# Designing a minibinder for a GntR-type helix-turn-helix protein

The target, an HTH gntR-type domain-containing protein: MSLAVRIDLDSPTPHYEQLRAQLAALVTAGDLADGQRLPTVRALANDLGIAPGTVARTYRDLEAAGLVTTRRRVGTLVTAPAATLSRAAVTDAAARFVRLARDHALTDTEIRDVVAAALLVDRRPGGEQPGDDRSGDDRSATVSAG

The starting binder, 70 residues long: MTLYEVYIRVYTKNPGGKWVPDFSNYEYYEAEDDDAAKELGEEDFGNPDANDPDGNPYYVRPRARPAPPA

A model of the two together, with the target as the first chain:
């Protein structure tokens, strides 16, 4: 079994998080079918050059998220619940929104402000007011010239 | 060589220094005896990934038995 997964061994992002995000994306995109068996922990670890424990942790995180189910002696099977497919739609819509905003020359800050304003229409408990101090406490810990 | 089922419970140390359960796993190893199978499990799961940002140690408690029928 071959997966289209790539781990950047030099990235500061933990290997288990890189793997988790990529596998979750494959499940939500339908590239891994419901009921499909993932590689064994050792096989995937060998293919990616990472520790077996890292792969096992990833599989457990995916199971906790409802994206896979593990059965003894059988292995880890893909589970593609409807809620997971709904999150993929939200992610796709967000990508389209960002492209539209960029086409209208919005900066990253303006994009975040548009989203913040939209959230006010559907306000949730415990929030700070947008627009007052959303960037005021930010302090650069380091400055790197490369 | 016999196929062993190894149950591995993994613990990690939280920022307060206390061991807490992280996850558990069943793995299958060909080994000469249960002690050898346990060692393979500890080798696979007892060393955290080199890119663990916190460098938290893992602690594993493997239990091995000949693999039951599927």
């Amino acid at each position: 079994m071959s997966l289209a997964v790539r781990i950047d061994l030099d990235s500061p992002t933990p290997h288990y998080e890189q793997l988790r995000a990529q596998l979750a994306a494959l499940v939500t995109a339908g590239d891994l079918a419901d009921g499909q068996r993932l590689p064994t922990v050792r096989a995937l670890a060998n293919d990616l050059g990472i520790a077996p424990g890292t792969v096992a942790r990833t599989y457990r995180d995916l199971e906790a998220a409802g994206l896979v189910t593990t059965r003894r002696r059988v292995g880890t099977l893909v589970t593609a619940p409807a809620a997971t497919l709904s999150r993929a739609a939200v992610t796709d819509a967000a990508a389209r929104f960002v492209r539209l905003a960029r086409d209208h020359a919005l900066t990253d800050t303006e994009i975040r402000d548009v989203v913040a304003a939209a959230l006010l229409v559907d306000r949730r408990p415990g929030g700070e007011q947008p627009g007052d101090d959303r960037s005021g406490d930010d302090r650069s810990a380091t400055v790197s010239a490369g | 060589m016999t196929l062993y089922e190894v149950y591995i419970r993994v613990y990690t140390k939280n920022p307060g220094g206390k061991w807490v359960p992280d996850f558990s796993n069943y793995e299958y190893y060909e080994a000469e005896d249960d002690d050898a199978a346990k060692e393979l499990g500890e080798e696979d799961f007892g060393n955290p990934d080199a890119n663990d940002p916190d460098g938290n140690p893992y602690y594993v408690r493997p239990r091995a038995r000949p693999a039951p029928p599927a």

The site on the target is rich in arginine, with Arg42, Arg57 and Arg60 in helices and Arg72 and Arg73 in a loop. Target Val41, Pro52, Gly53 and Ala56 offer uncharged surface, while His15 and Thr54 can form hydrogen bonds. The binder faces this site mainly with its second strand, its helix and the loop after that helix.

Every structure and outcome here is computed, with no affinity measurement behind it. Each design makes its swaps in the baseline, meaning the best binder so far, and is compared with it.

## The target's helices and the His15 edge

What happens with Asn47Phe + Asn51Asp? In the loop after the binder's helix, Asn47 only grazes target Ala51, while Asn51 lies against target His15 and hydrogen-bonds to it.

Prediction: The design underperforms in silico. It cannot be placed on the target with confidence, so its new contacts are unknown. Losing the amide beside target His15 or adding a bulky ring to the loop could be responsible.

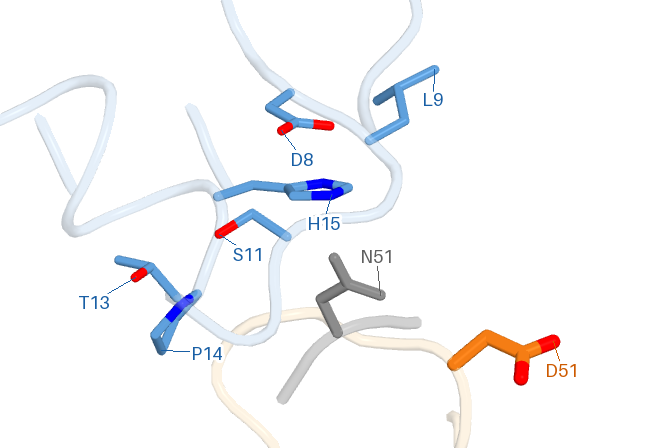
Asn51Asp, laid onto the earlier pose near target Pro14 and His15, with the old side chain gray, the new one orange and target residues blue. Here and below, any dashes link polar atoms that lie close in one sampled model; the discussion ignores those that don't recur across predictions.

How does Phe23Glu + Asp44Met fare? The binder's second-strand Phe23 rests on target Ala56, Arg57 and Arg60. Its helix residue Asp44 forms a salt bridge with target Arg42, touches Pro52 and shares a backbone hydrogen bond with Gly53.

Prediction: This is a poorer predicted binder, with no reliable pose. An aromatic contact and a charge pair are removed together, so their costs cannot be separated.

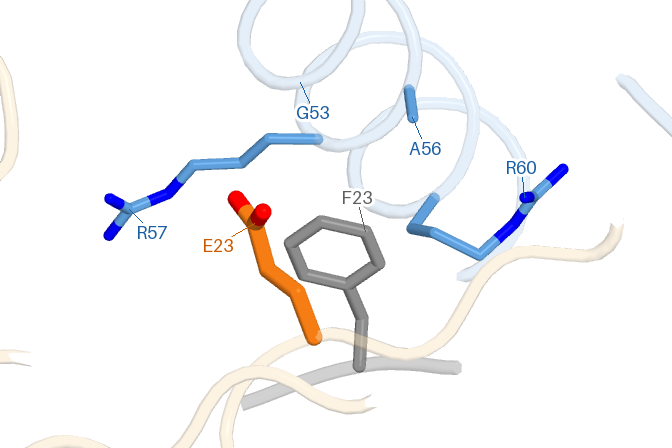
Phe23Glu, overlaid on the earlier pose beside target Gly53, Ala56, Arg57 and Arg60.

What does Glu27Asp do? Binder Glu27, on the second strand, just brushes target Val41.

Prediction: The swap is predicted to be harmful, and the binder's placement becomes uncertain. Aspartate keeps the charge and is one carbon shorter; the faint original contact does not explain the result.

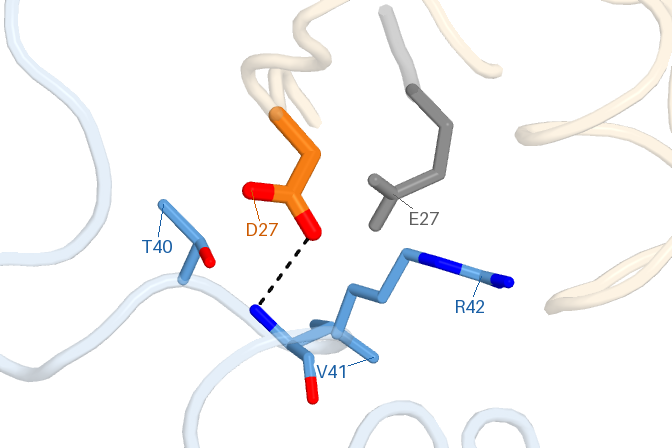
Glu27Asp near target Thr40, Val41 and Arg42.

What about Asp22Asn + Tyr58Arg? Both binder residues engage target Arg57, Asp22 by a salt bridge from the second strand and Tyr58 by a hydrogen bond from a loop.

Prediction: The design is predicted to bind worse, and no dependable complex emerges. Removing a negative charge and adding a positive one probably suits a nearby arginine poorly, though either swap might dominate.

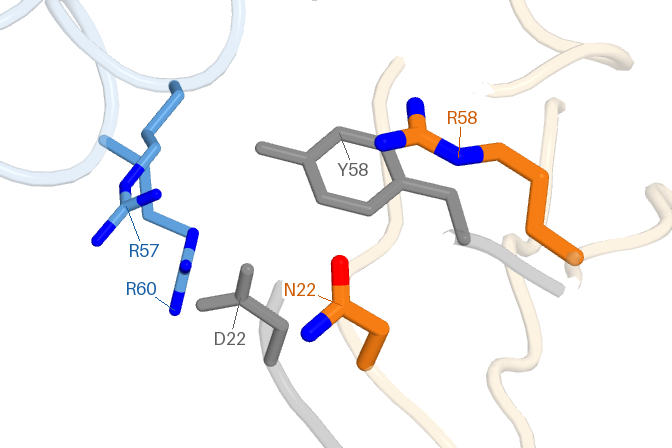
Asp22Asn + Tyr58Arg with target Arg57 and Arg60.

How does Phe23Glu behave alone? It replaces the binder ring that lies across target Ala56, Arg57 and Arg60.

Prediction: It underperforms in silico and leaves the pose unresolved. An acid might seem a natural partner for arginines, but their long carbon chains and flat charged ends also pack well against aromatic rings. That packing appears to matter more here.

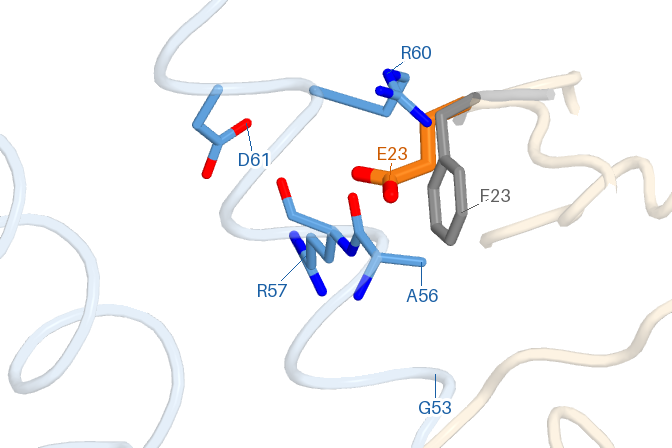
Phe23Glu on the earlier pose, with target Ala56, Arg57, Arg60 and Asp61.

What follows from Asn25Met + Tyr58Ile? Binder Asn25, on the second strand, hydrogen-bonds to target Arg60, as binder Tyr58 does to target Arg57.

Prediction: The pair is predicted to be harmless, about level with the baseline, and is not kept. Binder Met25 settles against target Val41 and Ala56, while Ile58 makes no lasting contact. Binder Asp22 gains a salt bridge to target Arg60, and binder Phe45 reaches target Pro52. These gains may offset the lost hydrogen bonds.

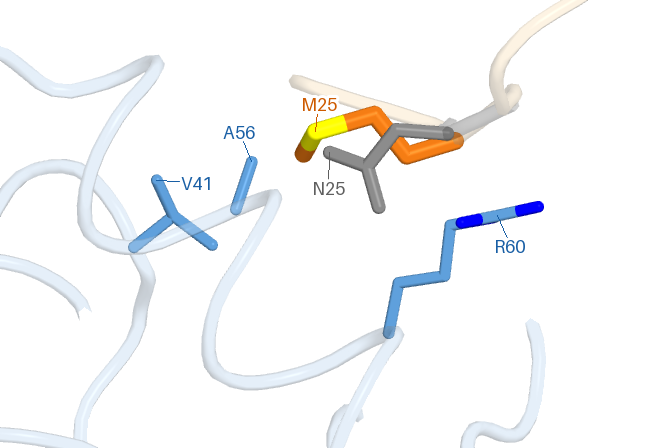
Asn25Met beside target Val41, Ala56 and Arg60.

## The binder's strands and neighboring loops

What is the effect of Glu5Tyr? Glu5, on the binder's first strand, forms a salt bridge with target Arg72.

Prediction: The result is a poorer predicted binder without a trustworthy pose. Tyrosine can stack on arginine, but here it apparently cannot stand in for the negative charge.

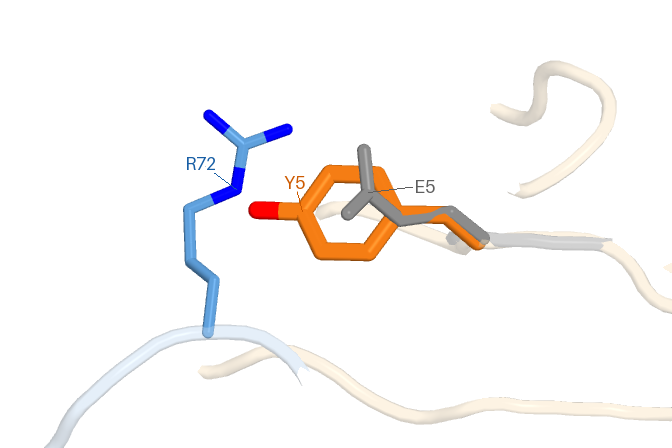
Glu5Tyr, superimposed on the earlier pose next to target Arg72.

Where does Phe23Gln + Glu27Ser lead? Binder Phe23 covers target Ala56, Arg57 and Arg60, and binder Glu27 lightly touches target Val41.

Prediction: Binding is predicted to be worse, with the placement in doubt. Neither swap is isolated, but the result fits the idea that a polar side chain cannot replace the ring at position 23.

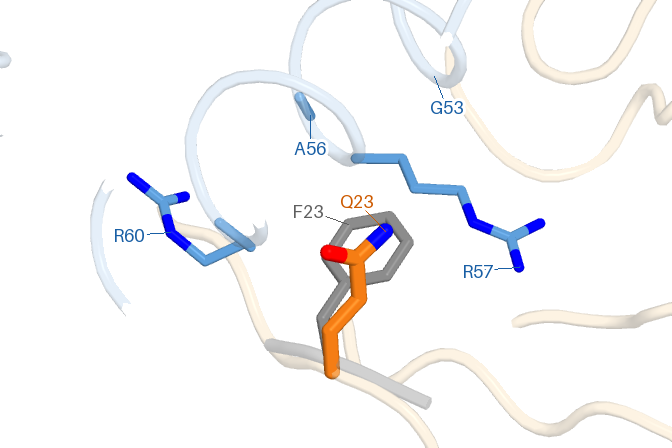
Phe23Gln on the earlier pose, among target Gly53, Ala56, Arg57 and Arg60.

How does Leu3Trp + Asp49Tyr compare? The binder's first-strand Leu3 skims target Arg73. Its loop residue Asp49 sits against target His15 and Thr54, hydrogen-bonding to both.

Prediction: The design underperforms in silico and has no clear bound arrangement. Losing a compact hydrogen-bond acceptor is a plausible cause, although the large tryptophan may contribute.

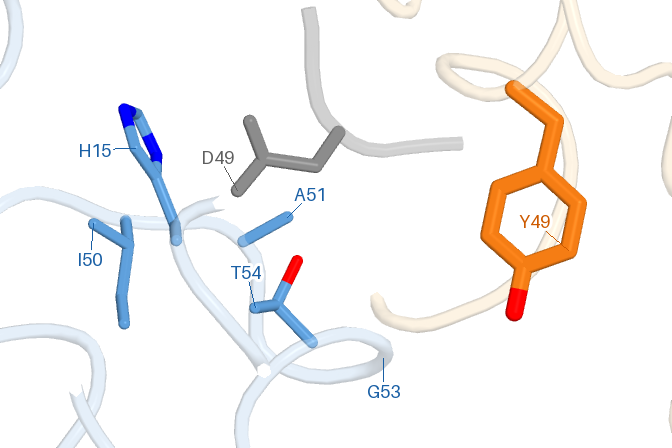
Asp49Tyr, laid onto the earlier pose near target His15, Ala51 and Thr54.

What comes of Asn25His? It replaces the binder amide that hydrogen-bonds to target Arg60.

Prediction: This is a better predicted binder and becomes the baseline. Binder His25 nestles against target Val41 and Ala56. Target Arg42 gains packing and a salt bridge from binder Glu27 and a hydrogen bond from the backbone of binder Tyr28, while losing its bridge to binder Asp44. Binder Phe45 leaves target Ala56.

Methionine reached the same patch with no net gain, albeit alongside Tyr58Ile. The benefit may therefore lie partly in how the second strand now engages target Arg42.

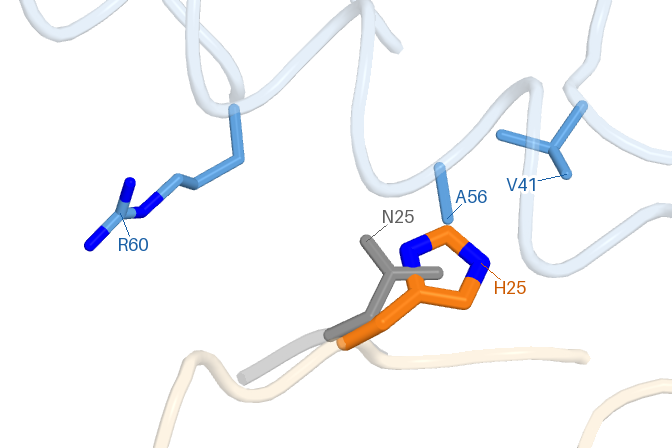
Asn25His with target Val41, Ala56 and Arg60.

## Around target Arg72, Arg73 and Arg42

What does Tyr26Arg change? Tyr26, on the binder's second strand, leans on target Arg72.

Prediction: The design is predicted to bind far worse and cannot be positioned reliably. Exchanging an aromatic partner for a like charge probably costs more than this baseline can absorb.

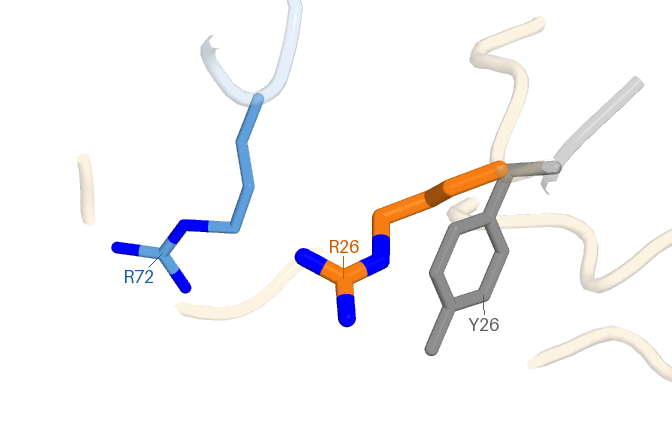
Tyr26Arg next to target Arg72.

And Pro62Val + Ala67Arg? The binder's third-strand Pro62 has no consistent target contact, while Ala67, in its tail, rests against target Arg73.

Prediction: Together they are predicted to be harmful. Binder Val62 still makes no steady contact, and Arg67 touches target Arg73, bringing positive charges together. That target arginine loses a hydrogen bond from the backbone of binder Pro68 and contact with binder Ala70, suggesting that repulsion unsettles the tail.

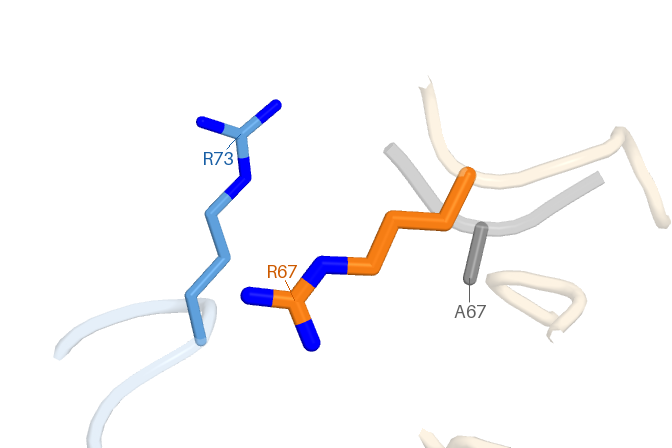
Ala67Arg beside target Arg73.

How does Tyr26Lys turn out? Lysine replaces the binder ring lying against target Arg72.

Prediction: It is a far poorer predicted binder, with an uncertain pose. As with arginine, losing the ring and adding positive charge seems costly on this baseline.

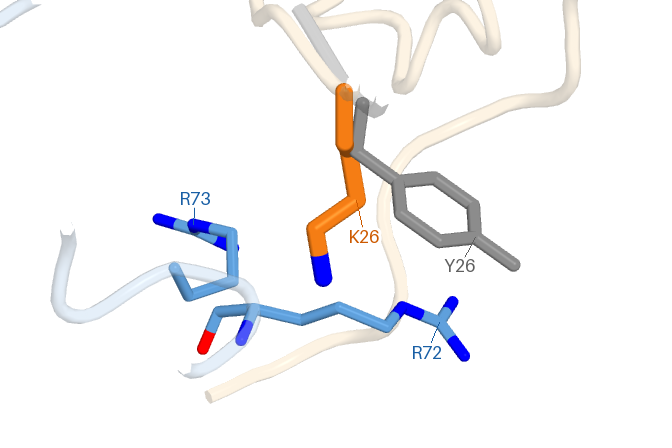
Tyr26Lys, overlaid on the earlier pose with target Arg72 and Arg73.

What happens with Glu27Asp + Asp54Gly? Binder Glu27 now lies along target Arg42 in a salt bridge, and binder loop residue Asp54 grazes target Pro14.

Prediction: The design outperforms the baseline in silico, and both swaps are carried forward. Binder Asp27 keeps the packing and salt bridge, and Gly54 remains marginal. Binder Asp52 now touches target His15 and hydrogen-bonds to its backbone, while binder Asp44 leaves target Pro52.

Glycine may let the loop settle closer. However, Glu27Asp alone was tried only before binder His25 arrived, so neither swap can take the credit.

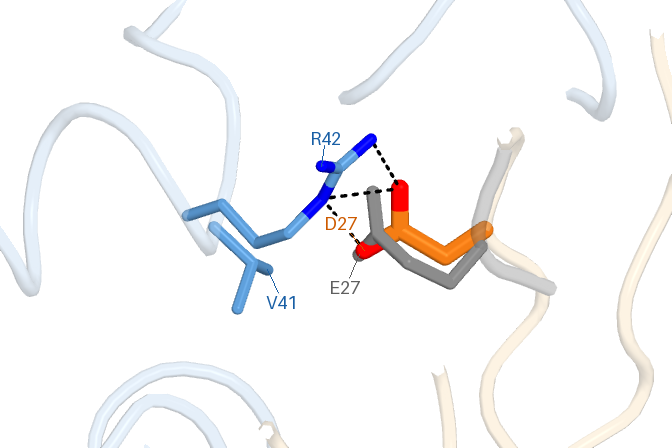
Glu27Asp beside target Val41 and Arg42.

What about Glu5Tyr + Ala67Trp? Binder Glu5 pairs with the charge of target Arg72, and binder Ala67 now scarcely reaches target Arg73.

Prediction: This combination underperforms by a wide margin in silico, giving no dependable pose. The lost salt bridge is again a likely factor, and the bulkier tail may add to it.

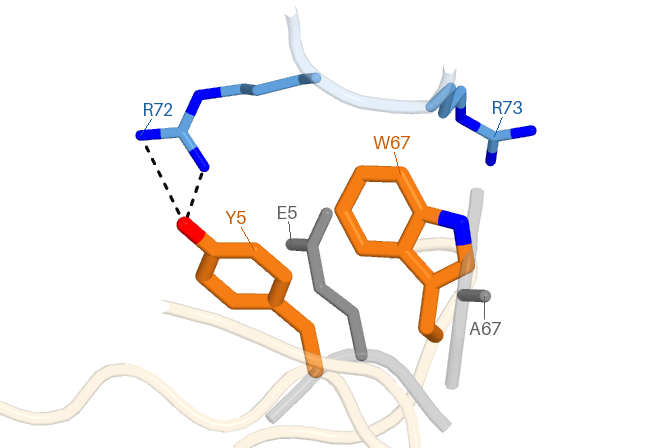
Glu5Tyr + Ala67Trp with target Arg72 and Arg73.

How does Val10Phe + Tyr26Arg fare? The binder's first-strand Val10 has no stable contact with the target, and its Tyr26 lies against target Arg72.

Prediction: The pair is predicted to be helpful and joins the baseline. Binder Phe10 reaches target Gly53 and Ala56, while binder Arg26 stays against target Arg72 despite their like charges. Binder Asp22 loses its bridge to target Arg60, and binder Phe45 and Asp52 lose contact with target Gly53 and Pro14, respectively.

Small residues leave room for a ring to lie close to a helix, which may anchor the binder enough to accommodate Arg26. This remains an inference, since the baseline has also changed since Tyr26Arg was tried alone.

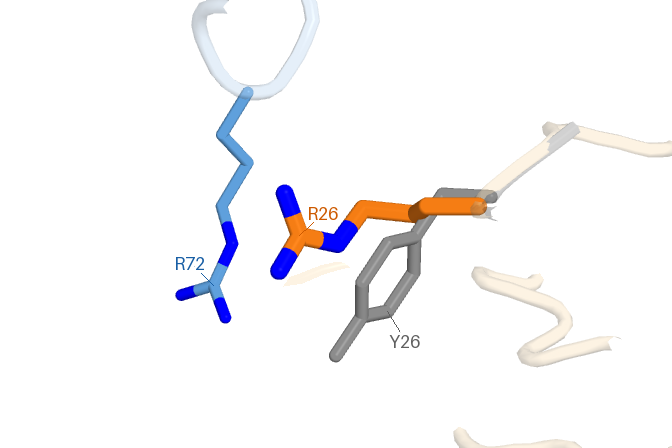
Tyr26Arg with target Arg72.

## The binder's acidic side chains

What does Asp49Glu + Tyr58Arg do? Binder Asp49 hydrogen-bonds to target His15, Thr54 and the Ala51 backbone, and touches Ile50 and Ala51. Binder Tyr58 now rests on target Gly53.

Prediction: The design is predicted to bind worse. Neither new side chain holds a steady contact, and binder Phe10 leaves target Ala56, although binder Phe45 and Ala67 pick up target Gly53 and Arg73, respectively. Glutamate may be too long for the polar niche, but losing the tyrosine could also matter.

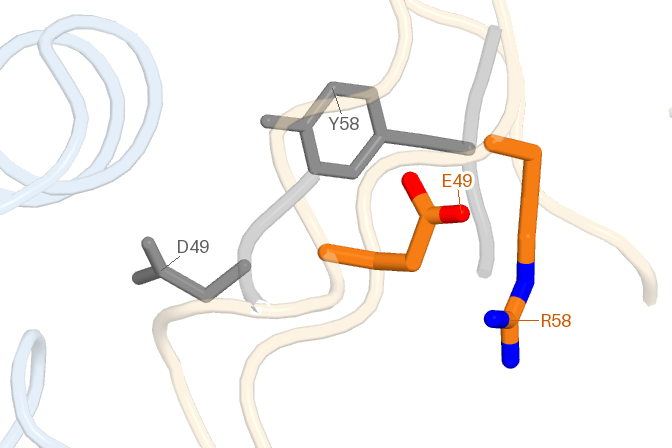
Asp49Glu + Tyr58Arg, with the old binder laid onto the new pose.

Where does Leu3Asp + Glu5Arg lead? Binder Leu3 brushes target Arg73, and binder Glu5 forms the salt bridge with target Arg72.

Prediction: The outcome is a far poorer predicted binder. Binder Asp3 bridges to both target arginines, but Arg5 finds no steady partner. Binder Tyr28 loses its hydrogen bonds to target Arg42 and Arg73, and the charge of binder Arg26 no longer sits near target Arg72. The new salt bridges apparently cannot make up for the lost Glu5 pairing and a loosened second strand.

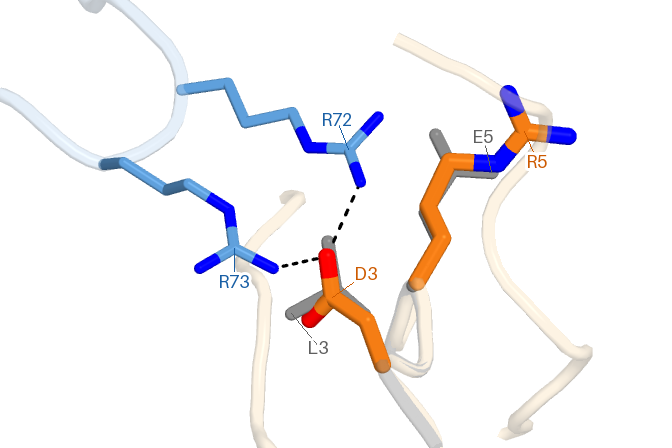
Leu3Asp + Glu5Arg near target Arg72 and Arg73, with the old binder laid onto the new pose.

What is the effect of Asp27Met? Binder Asp27 sits against target Arg42 and pairs with its charge.

Prediction: The swap is predicted to be very harmful. Met27 makes no lasting contact, and the pose shifts. Binder His25 leaves target Val41, binder Arg26 stops packing against target Arg72, and binder Tyr28 loses its backbone hydrogen bond to target Arg42. Binder Leu3 and Tyr28 gain contact with target Arg73 and Arg72, respectively. The acid probably helps hold the whole strand in place.

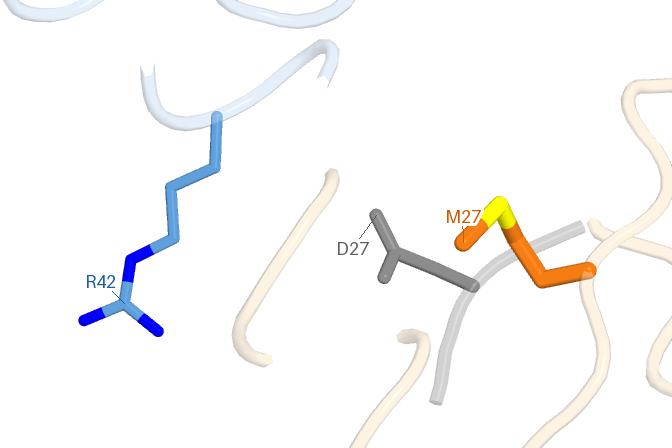
Asp27Met near target Arg42.

## The whole interface

The best design carries Val10Phe + Asn25His + Tyr26Arg + Glu27Asp + Asp54Gly. It is predicted to bind far better than the starting binder, and its interface is modelled with confidence.

Its sequence: MTLYEVYIRFYTKNPGGKWVPDFSHRDYYEAEDDDAAKELGEEDFGNPDANDPGGNPYYVRPRARPAPPA

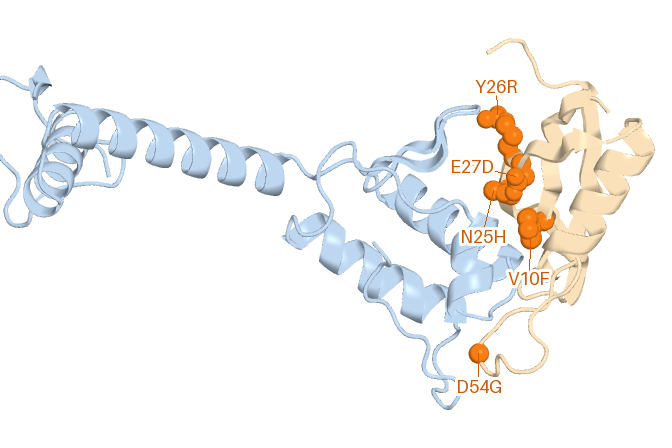
The final complex, with the target pale blue, the binder pale orange and side chains that differ from the start as orange spheres.

What does this target want from a binder? The predictions favor precisely placed acids: binder Glu5 facing target Arg72, and binder Asp27 facing target Arg42. Binder Asp22 and Asp44 add salt bridges to target Arg57 and Arg42, and the short Asp49 bonds to target His15 and Thr54, though none of these three was changed alone.

They also favor rings over the target's small helical residues, with binder Phe10, Phe23 and His25 all gathered around target Ala56. The second strand carries much of the interface, its Tyr28 linking target Arg42 and Arg73. Glycine at binder position 54 may help the neighboring loop reach target His15.

The predictions argue against replacing binder Phe23 with a polar side chain, removing the acids at positions 5 and 27, or gaining contacts at the expense of the Tyr28 hydrogen bonds. Added positive charge near the target's arginines is generally disfavored. Binder Arg26 is the exception, and it is accommodated only in a design that also carries Phe10, Asp27 and Gly54.